The target was an AlpA family transcriptional regulator from Janthinobacterium sp. 64. Its binding site spanned helices, loops and a short stretch of strand, with a small hydrophobic patch among arginines and other polar residues.

Target sequence: MSTMNEVQKFLRLAAVIEVTGRSRNTILRGAKDGSFPSPVHVSPRAIAWIPAEVAKWQKNASTRVKEEVRCQAMPRGVM

Starting binder, a helical 68-residue minibinder: SEEEDEQAVEEIEEILEEPPETALRVLLKMMPETISDMIERGASPRRIRRILSRYMRTGRRILARLAA

The two are predicted to dock like this:
């Protein structure tokens, strides 16, 4: 494909908003408190996210929901 | 802060890198949060107008791309 598709693996904030359905503030707060992947700086004023990290977060969020349901069904032994 | 304003401008400019329909949807999600945050932090009206003007200009550019 085009020359820049491969090097544009990073997700800019706009793409993260679209993919996750979360607002800008929710994404940025999560990155600060660790509940969402931290961005990388692609320049001094620009941040982006590594797609694999966002995908990992989405997978872990799915697992976390299952874990929370299991916790409600088994109220002990879940961290 | 001035660094946060520069980052916001960069985020707004980067919206244009998305497909036009996505760009418009994202812009409409970002603008109210950014402006509300500036108001809450006591940003001057001049700073708020600068950022709002960038959103409006970017929105017009998105619409032009949809019309093309």
């Amino acid at each position: 494909m085009s020359t820049m598709n491969e090097v544009q693996k990073f997700l800019r904030l706009a793409a993260v908003i679209e993919v996750t359905g979360r607002s800008r503030n929710t994404i940025l707060r999560g990155a600060k408190d660790g509940s969402f992947p931290s961005p990388v700086h692609v320049s001094p004023r620009a941040i982006a996210w590594i797609p694999a990290e966002v995908a990992k977060w989405q997978k872990n969020a799915s697992t976390r929901v299952k874990e929370e349901v299991r916790c409600q069904a088994m109220p002990r032994g879940v961290m | 802060s001035e660094e946060e304003d520069e980052q916001a401008v960069e985020e707004i400019e980067e919206i244009l890198e998305e497909p036009p329909e996505t760009a418009l949807r994202v812009l409409l999600k970002m603008m109210p949060e950014t402006i509300s945050d500036m108001i809450e932090r006591g940003a001057s009206p001049r700073r708020i107008r600068r950022i709002l003007s960038r959103y409006m200009r970017t929105g017009r550019r998105i619409l032009a791309r949809l019309a093309a």

All structures and binding effects described here were predicted computationally, not measured in a laboratory. In each round, a script edited the best design so far, called the reference.

## Round 1: positions 11 and 22

Changing binder Glu11 to Gln and Thr22 to Val was predicted to make the binder more potent than the start. Gln11 still rested against target Leu13, but traded a salt bridge with target Arg24 for a hydrogen bond. Val22, with a methyl replacing threonine's hydroxyl, stayed against target Glu18. Both edits may have lowered the cost of shedding water on binding, though neither was tested alone. Both entered the reference.

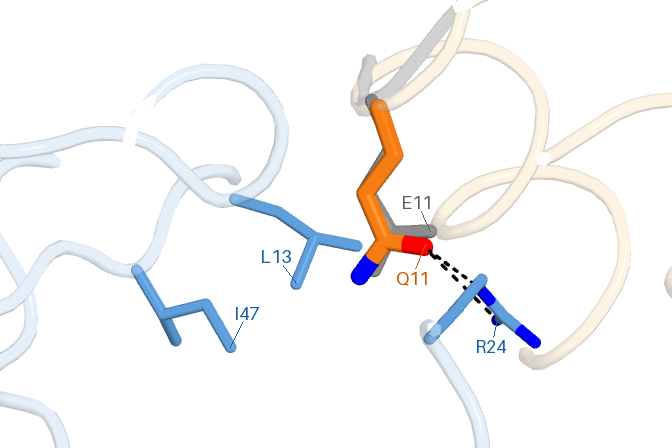
Glu11 to Gln, with the old side chain gray, the new one orange, and target Leu13, Arg24 and Ile47 blue. Here and below, any dashes link polar atoms that lie close in one sampled model; the text follows the consensus of the predictions, so the two can differ.

## Round 2: positions 22 and 26

For Val22 to His with Val26 to Tyr, the computed binding outlook was strongly negative against the reference. These second-helix valines had touched target Glu18 and Ala14, respectively, and the variant had no reliable placement. The rings may have been too bulky for such close quarters.

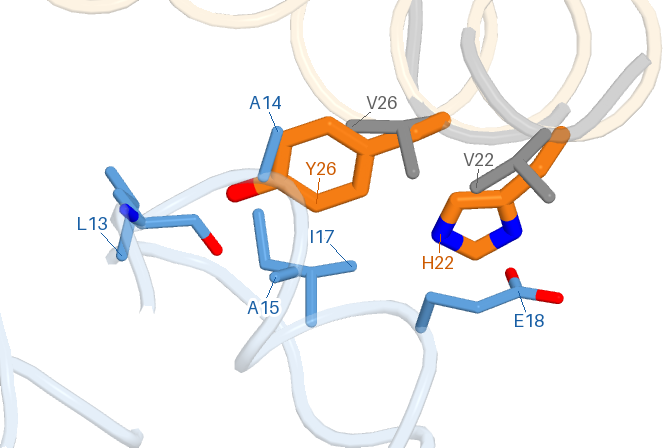
Val22 to His and Val26 to Tyr, overlaid on the reference pose by target Ala14, Ile17 and Glu18.

## Round 3: positions 25 and 26

With Arg25 to Leu and Val26 to Ile, the modelled interaction suffered badly. Binder Arg25 had formed a salt bridge with target Glu18, which leucine could not supply, and isoleucine added bulk beside target Ala14. No dependable complex emerged, and either edit could have been responsible.

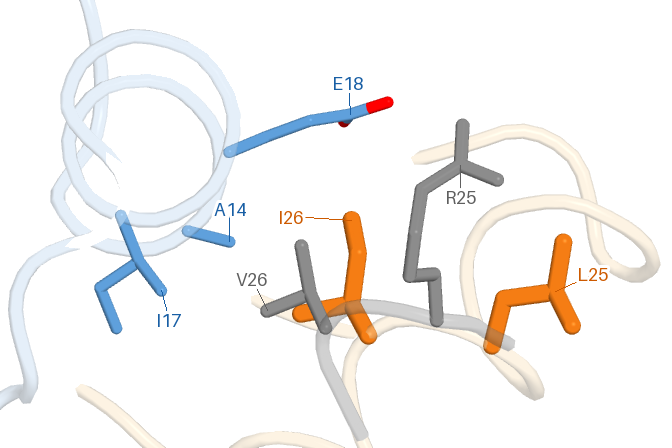
Arg25 to Leu and Val26 to Ile beside target Ala14, Ile17 and Glu18.

## Round 4: positions 26 and 30

Val26 to His plus Met30 to Trp was expected to leave the binder far less potent. Binder Val26 had met target Ala14, while Met30 lay against target Ile17 and Arg24. The variant's position was uncertain, but rigid rings plausibly fitted poorly where a small side chain and a flexible one had sat.

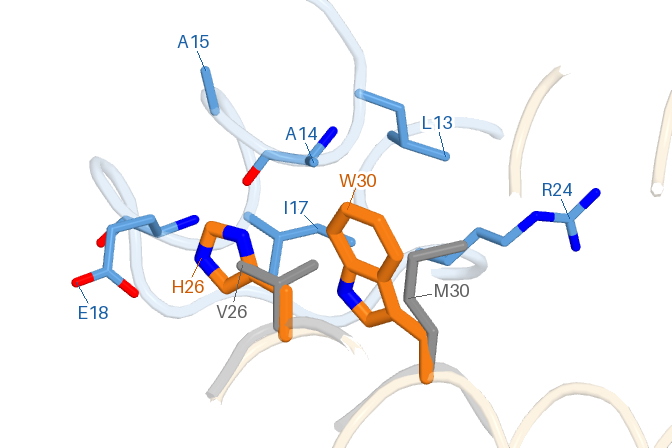
Val26 to His and Met30 to Trp, overlaid on the reference pose by target Ala14, Ile17 and Arg24.

## Round 5: positions 14, 22 and 30

The predicted outlook for Glu14 to Arg, Val22 to Thr and Met30 to Gln was very poor, with no trustworthy binding mode. Binder Glu14 had paired with target Arg12, so reversing its charge probably introduced repulsion. The other edits made side chains against target Glu18 and Ile17 more polar.

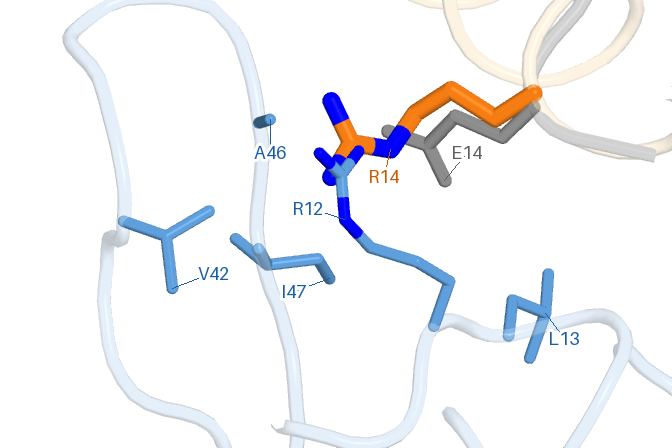
Glu14 to Arg, superimposed on the reference pose near target Arg12 and Leu13.

## Round 6: positions 14, 15 and 33

After Glu14 to Lys, Ile15 to Trp and Glu33 to Ser, computed binding deteriorated sharply. Binder Ile15 had only grazed target Ala14, whereas Glu33 had hydrogen bonded to target Ser23 and the Arg24 backbone. The new contacts were unresolved, but serine may have fallen short, and lysine may have repelled target Arg12.

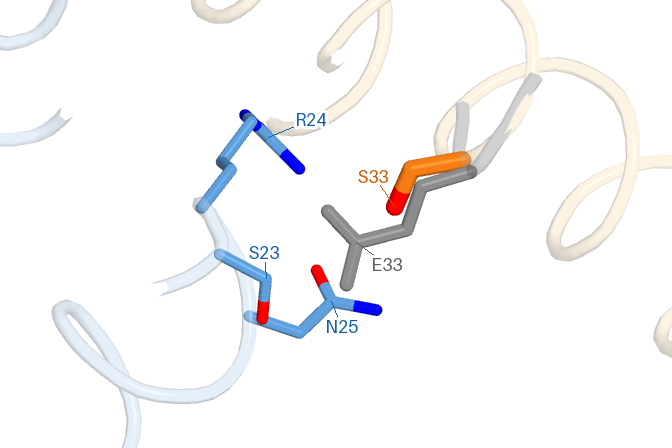
Glu33 to Ser, overlaid on the reference pose by target Ser23, Arg24 and Asn25.

## Round 7: positions 10, 14 and 33

Glu10 to Val, Glu14 to Ala and Glu33 to Leu greatly reduced predicted potency, leaving no convincing complex. Binder Glu10 had leaned on target Arg45 and Ala46, and the other two glutamates had made polar contacts at target Arg12 and Ser23. Removing three acids likely spoiled the match to this arginine-rich surface.

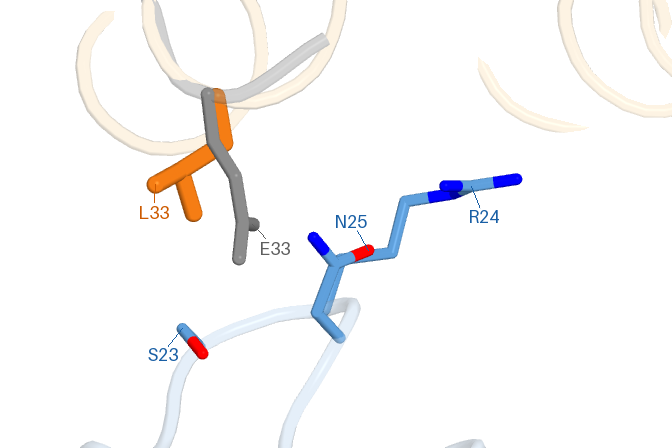
Glu33 to Leu, placed on the reference pose near target Ser23, Arg24 and Asn25.

## Round 8: positions 11, 17 and 30

For Gln11 to Arg, Glu17 to Pro and Met30 to Phe, the modelled outlook was strongly unfavorable. Binder Gln11 and Met30 had both contacted target Arg24, and Glu17 had paired with target Arg12. With no reliable geometry, charge repulsion, the missing salt bridge, helix distortion by proline and crowding by phenylalanine all remained possible causes.

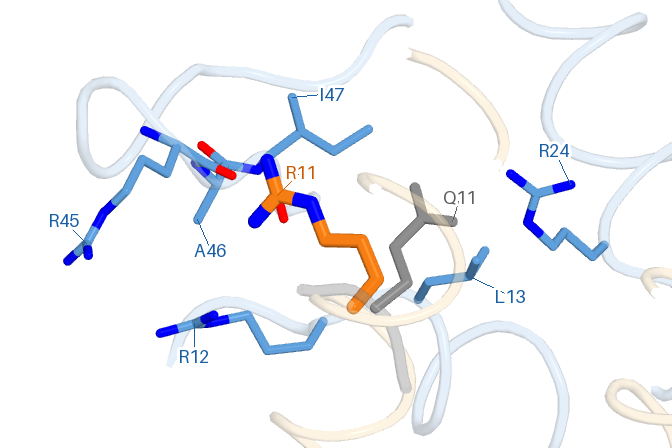
Gln11 to Arg, overlaid on the reference pose by target Leu13 and Arg24.

## Round 9: positions 14 and 33

With Glu14 to Trp and Glu33 to Thr, the predicted interaction suffered heavily, and the binder could not be placed with confidence. Tryptophan had no charge to pair with target Arg12, and threonine probably lacked glutamate's reach toward target Ser23 and the Arg24 backbone.

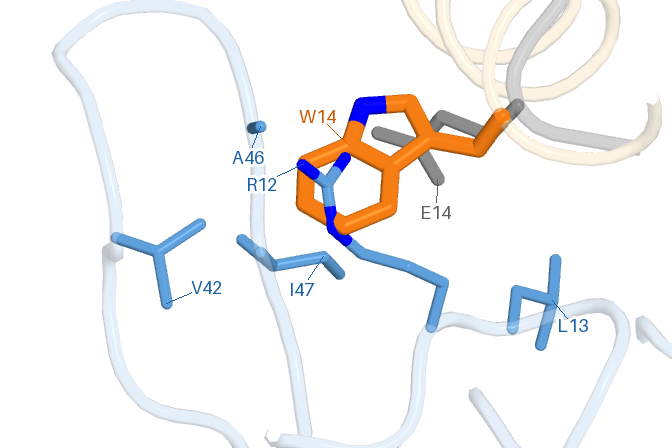
Glu14 to Trp, superimposed on the reference pose near target Arg12 and Leu13.

## Round 10: positions 11, 15 and 25

Gln11 to Asp, Ile15 to Leu and Arg25 to Lys were expected to make the binder less potent. Although fairly conservative, these edits shortened the partners of target Arg24 and Glu18 and reshaped a side chain near target Ala14. Reach may have mattered, but the modelled arrangement was too uncertain to tell.

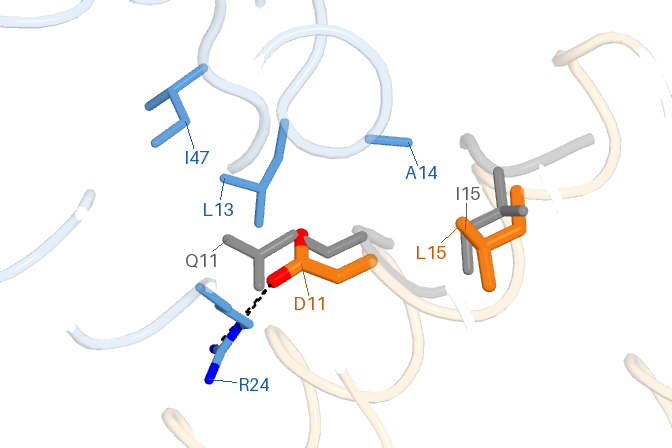
Gln11 to Asp and Ile15 to Leu beside target Leu13, Ala14 and Arg24.

## Round 11: positions 8 and 27

For Ala8 to Leu with Leu27 to Phe, the computed outlook was strongly positive. Neither position had consistently touched the target. From the first helix, Leu8 now reached target Arg24, whose side chain offered a hydrocarbon stem as well as a charge. Binder Phe27 still made no lasting contact. The added packing was a plausible explanation, though Phe27 could have helped through the binder's own fold. Both edits joined the reference.

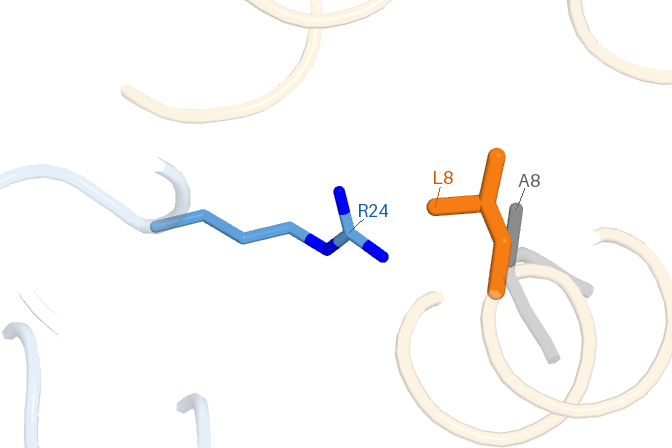
Ala8 to Leu beside target Arg24.

## Round 12: positions 22, 26 and 33

With Val22 to Ile, Val26 to Asn and Glu33 to Ser, modelled binding fell far below the new reference, and no clear complex formed. Binder Val22 had touched target Glu18, and Val26 had covered target Ala14 and Ile17, while Glu33 only brushed the target in this reference. A polar amide on that nonpolar patch was one likely liability.

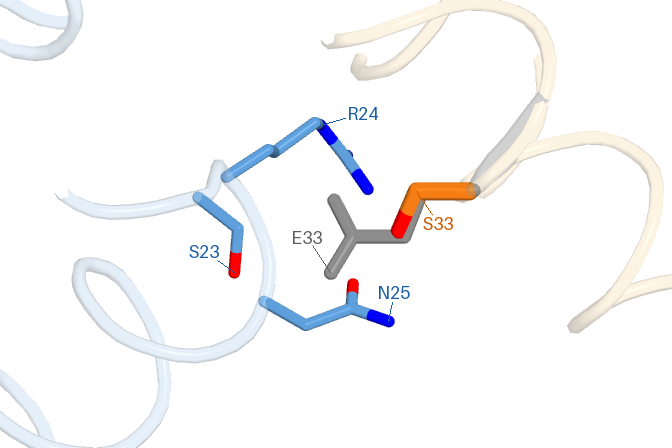
Glu33 to Ser, placed on the reference pose near target Ser23, Arg24 and Asn25.

## Round 13: positions 7, 14 and 29

Gln7 to Phe, Glu14 to Met and Lys29 to Glu were predicted to weaken binding greatly. Binder Gln7 had rested on target Ile47, and Lys29 had lain along target Ile17 while hydrogen bonding to the Gly21 backbone. The variant lacked a credible placement, perhaps because glutamate could not donate that bond and methionine could not form a salt bridge with target Arg12.

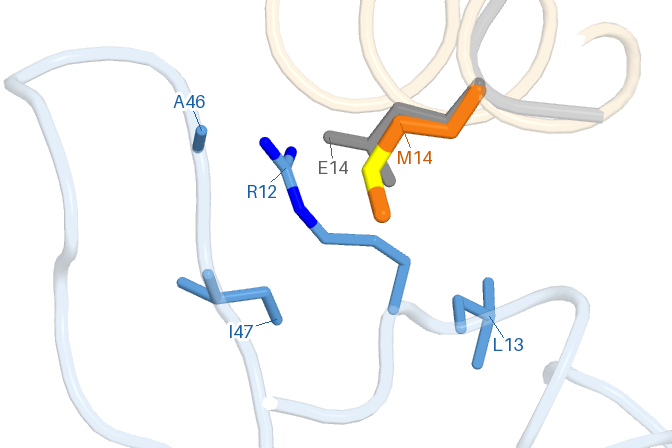
Glu14 to Met, overlaid on the reference pose by target Arg12 and Leu13.

## Round 14: positions 14 and 29

The predicted outlook for Glu14 to Ser with Lys29 to Leu was negative. Ser14 still touched target Arg12 and gained a hydrogen bond to the target Ala14 backbone, but the salt bridge was gone. Leu29 lost the bond to target Gly21 and scarcely reached Ile17. New packing of binder Glu17 against target Arg12, and binder Met30 against target Leu13, apparently did not compensate.

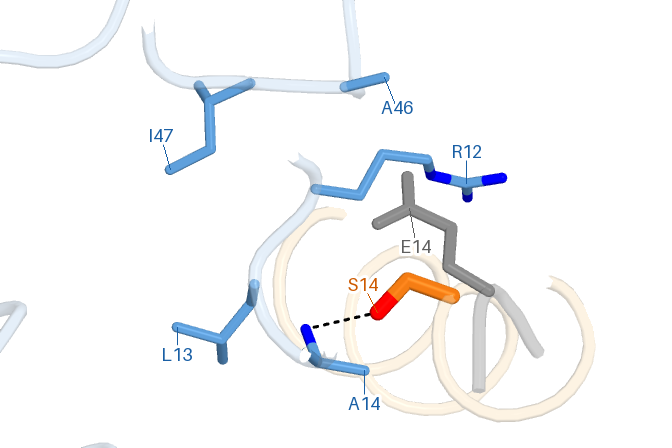
Glu14 to Ser beside target Arg12, Leu13 and Ala14.

## Round 15: positions 17 and 30

With Glu17 to Arg and Met30 to Arg, the computed interaction suffered severely, and its geometry was unresolved. Binder Glu17 had just skimmed target Arg12, while Met30 had contacted target Ile17 and Arg24. Each edit therefore put positive charge near a target arginine, probably causing repulsion.

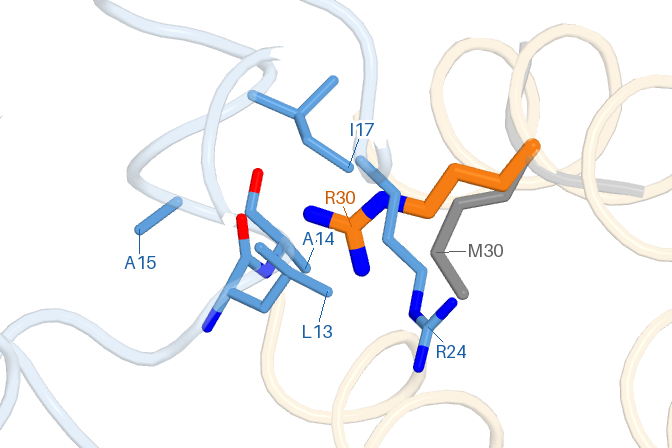
Met30 to Arg, superimposed on the reference pose near target Ile17 and Arg24.

## Round 16: positions 10 and 30

Glu10 to Tyr plus Met30 to Val was expected to render the binder much less potent. Binder position 10 shifted its contact from target Ala46 to Arg45. Val30 kept target Ile17 but lost Arg24, consistent with its shorter reach. Either change in packing might have contributed.

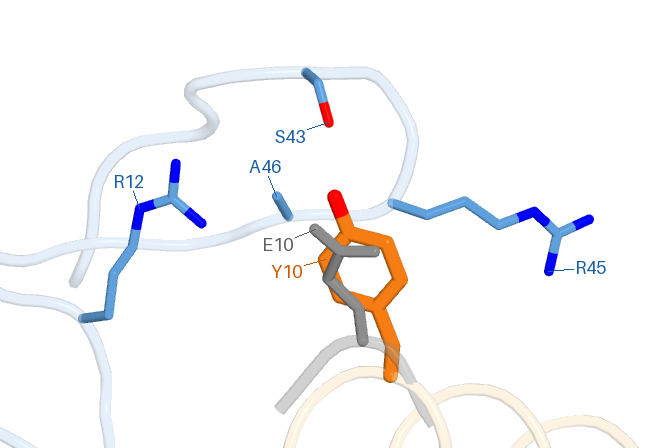
Glu10 to Tyr beside target Arg45 and Ala46.

## Round 17: positions 10, 34 and 58

For Glu10 to Phe, Thr34 to Ser and Thr58 to Val, the modelled outlook was positive. Phe10 kept the contact with target Ala46, whose methyl group may have suited a nonpolar ring better than an acid. Binder positions 34 and 58, in the second and third helices, had no persistent target contact before or after. Binder Met30 lost its contact with target Arg24, so the contacts did not clearly explain the gain. All three edits were carried forward.

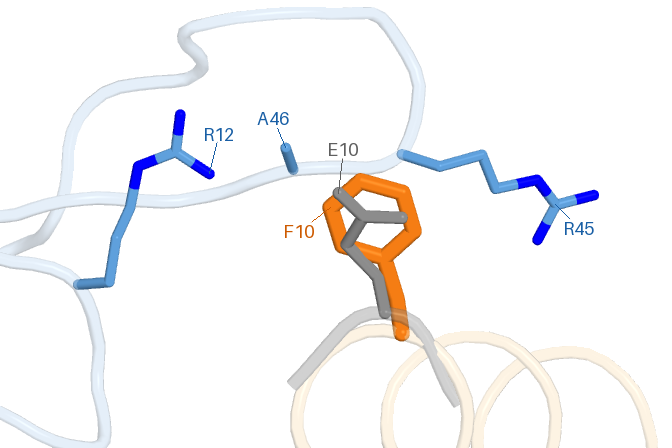
Glu10 to Phe beside target Arg12, Arg45 and Ala46.

## Round 18: positions 10 and 11

With Phe10 to Ile and Gln11 to Asp, the predicted interaction suffered. Ile10 met target Arg45 instead of Ala46, while Asp11 kept target Leu13 and replaced the hydrogen bond to Arg24 with a salt bridge. Binder Glu17 also gained a salt bridge to target Arg12, but binder Glu33 lost a hydrogen bond to target Asn25. The extra charge pairs apparently did not offset the other changes, and the reference stood.

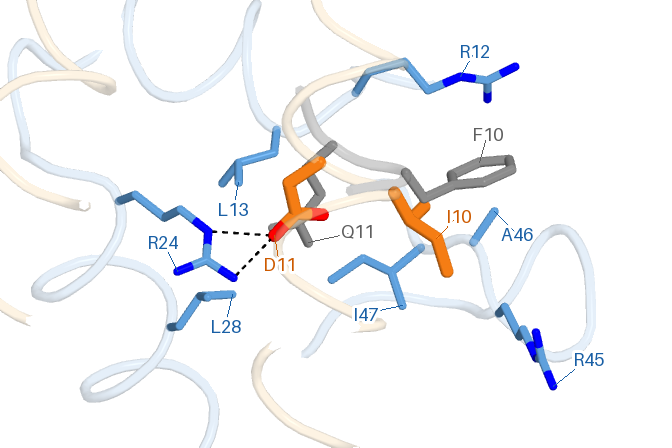
Phe10 to Ile and Gln11 to Asp beside target Leu13, Arg24, Arg45 and Ala46.

## What the predictions favored

The best design came from round 17: SEEEDEQLVFQIEEILEEPPEVALRVFLKMMPESISDMIERGASPRRIRRILSRYMRVGRRILARLAA

It carried Ala8 to Leu, Glu10 to Phe, Glu11 to Gln, Thr22 to Val, Leu27 to Phe, Thr34 to Ser and Thr58 to Val, and was predicted to bind far better than the start, with a confidently modelled interface.

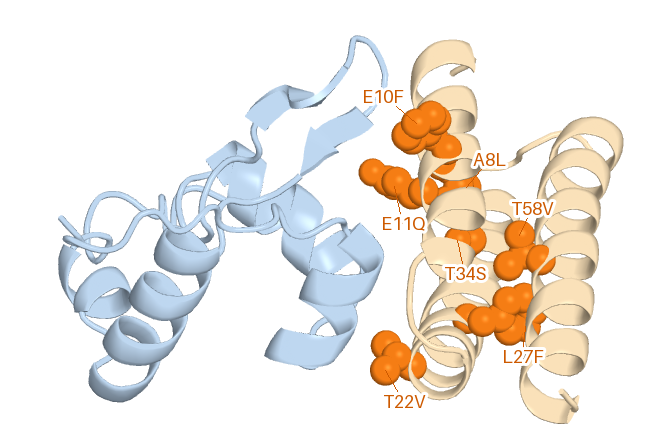
The final complex, with the target pale blue, the binder pale orange and side chains changed from the start as orange spheres.

Because edits always came in groups, preferences at single positions remained inferences. On the binder's first helix, the predictions favored hydrophobic Leu8 against target Arg24, aromatic Phe10 on target Ala46, neutral Gln11 meeting target Leu13 and Arg24, and acidic Glu14 paired with target Arg12. In the following loop, binder Glu18 touched target Ala15 but was never varied.

On the second helix, they favored compact Val22 and positive Arg25 at target Glu18, small nonpolar Val26 over target Ala14 and Ile17, and long, flexible Lys29 and Met30 along target Ile17. Binder Glu33 supplied a long hydrogen bond acceptor for target Ser23, Asn25 and the adjoining backbone.

The predictions argued against adding positive charge near the target's arginines, removing the acids at binder positions 14 and 33, making position 26 larger or polar, and replacing binder Met30. Overall, they favored adding nonpolar packing while keeping the salt bridges to target Arg12 and Glu18.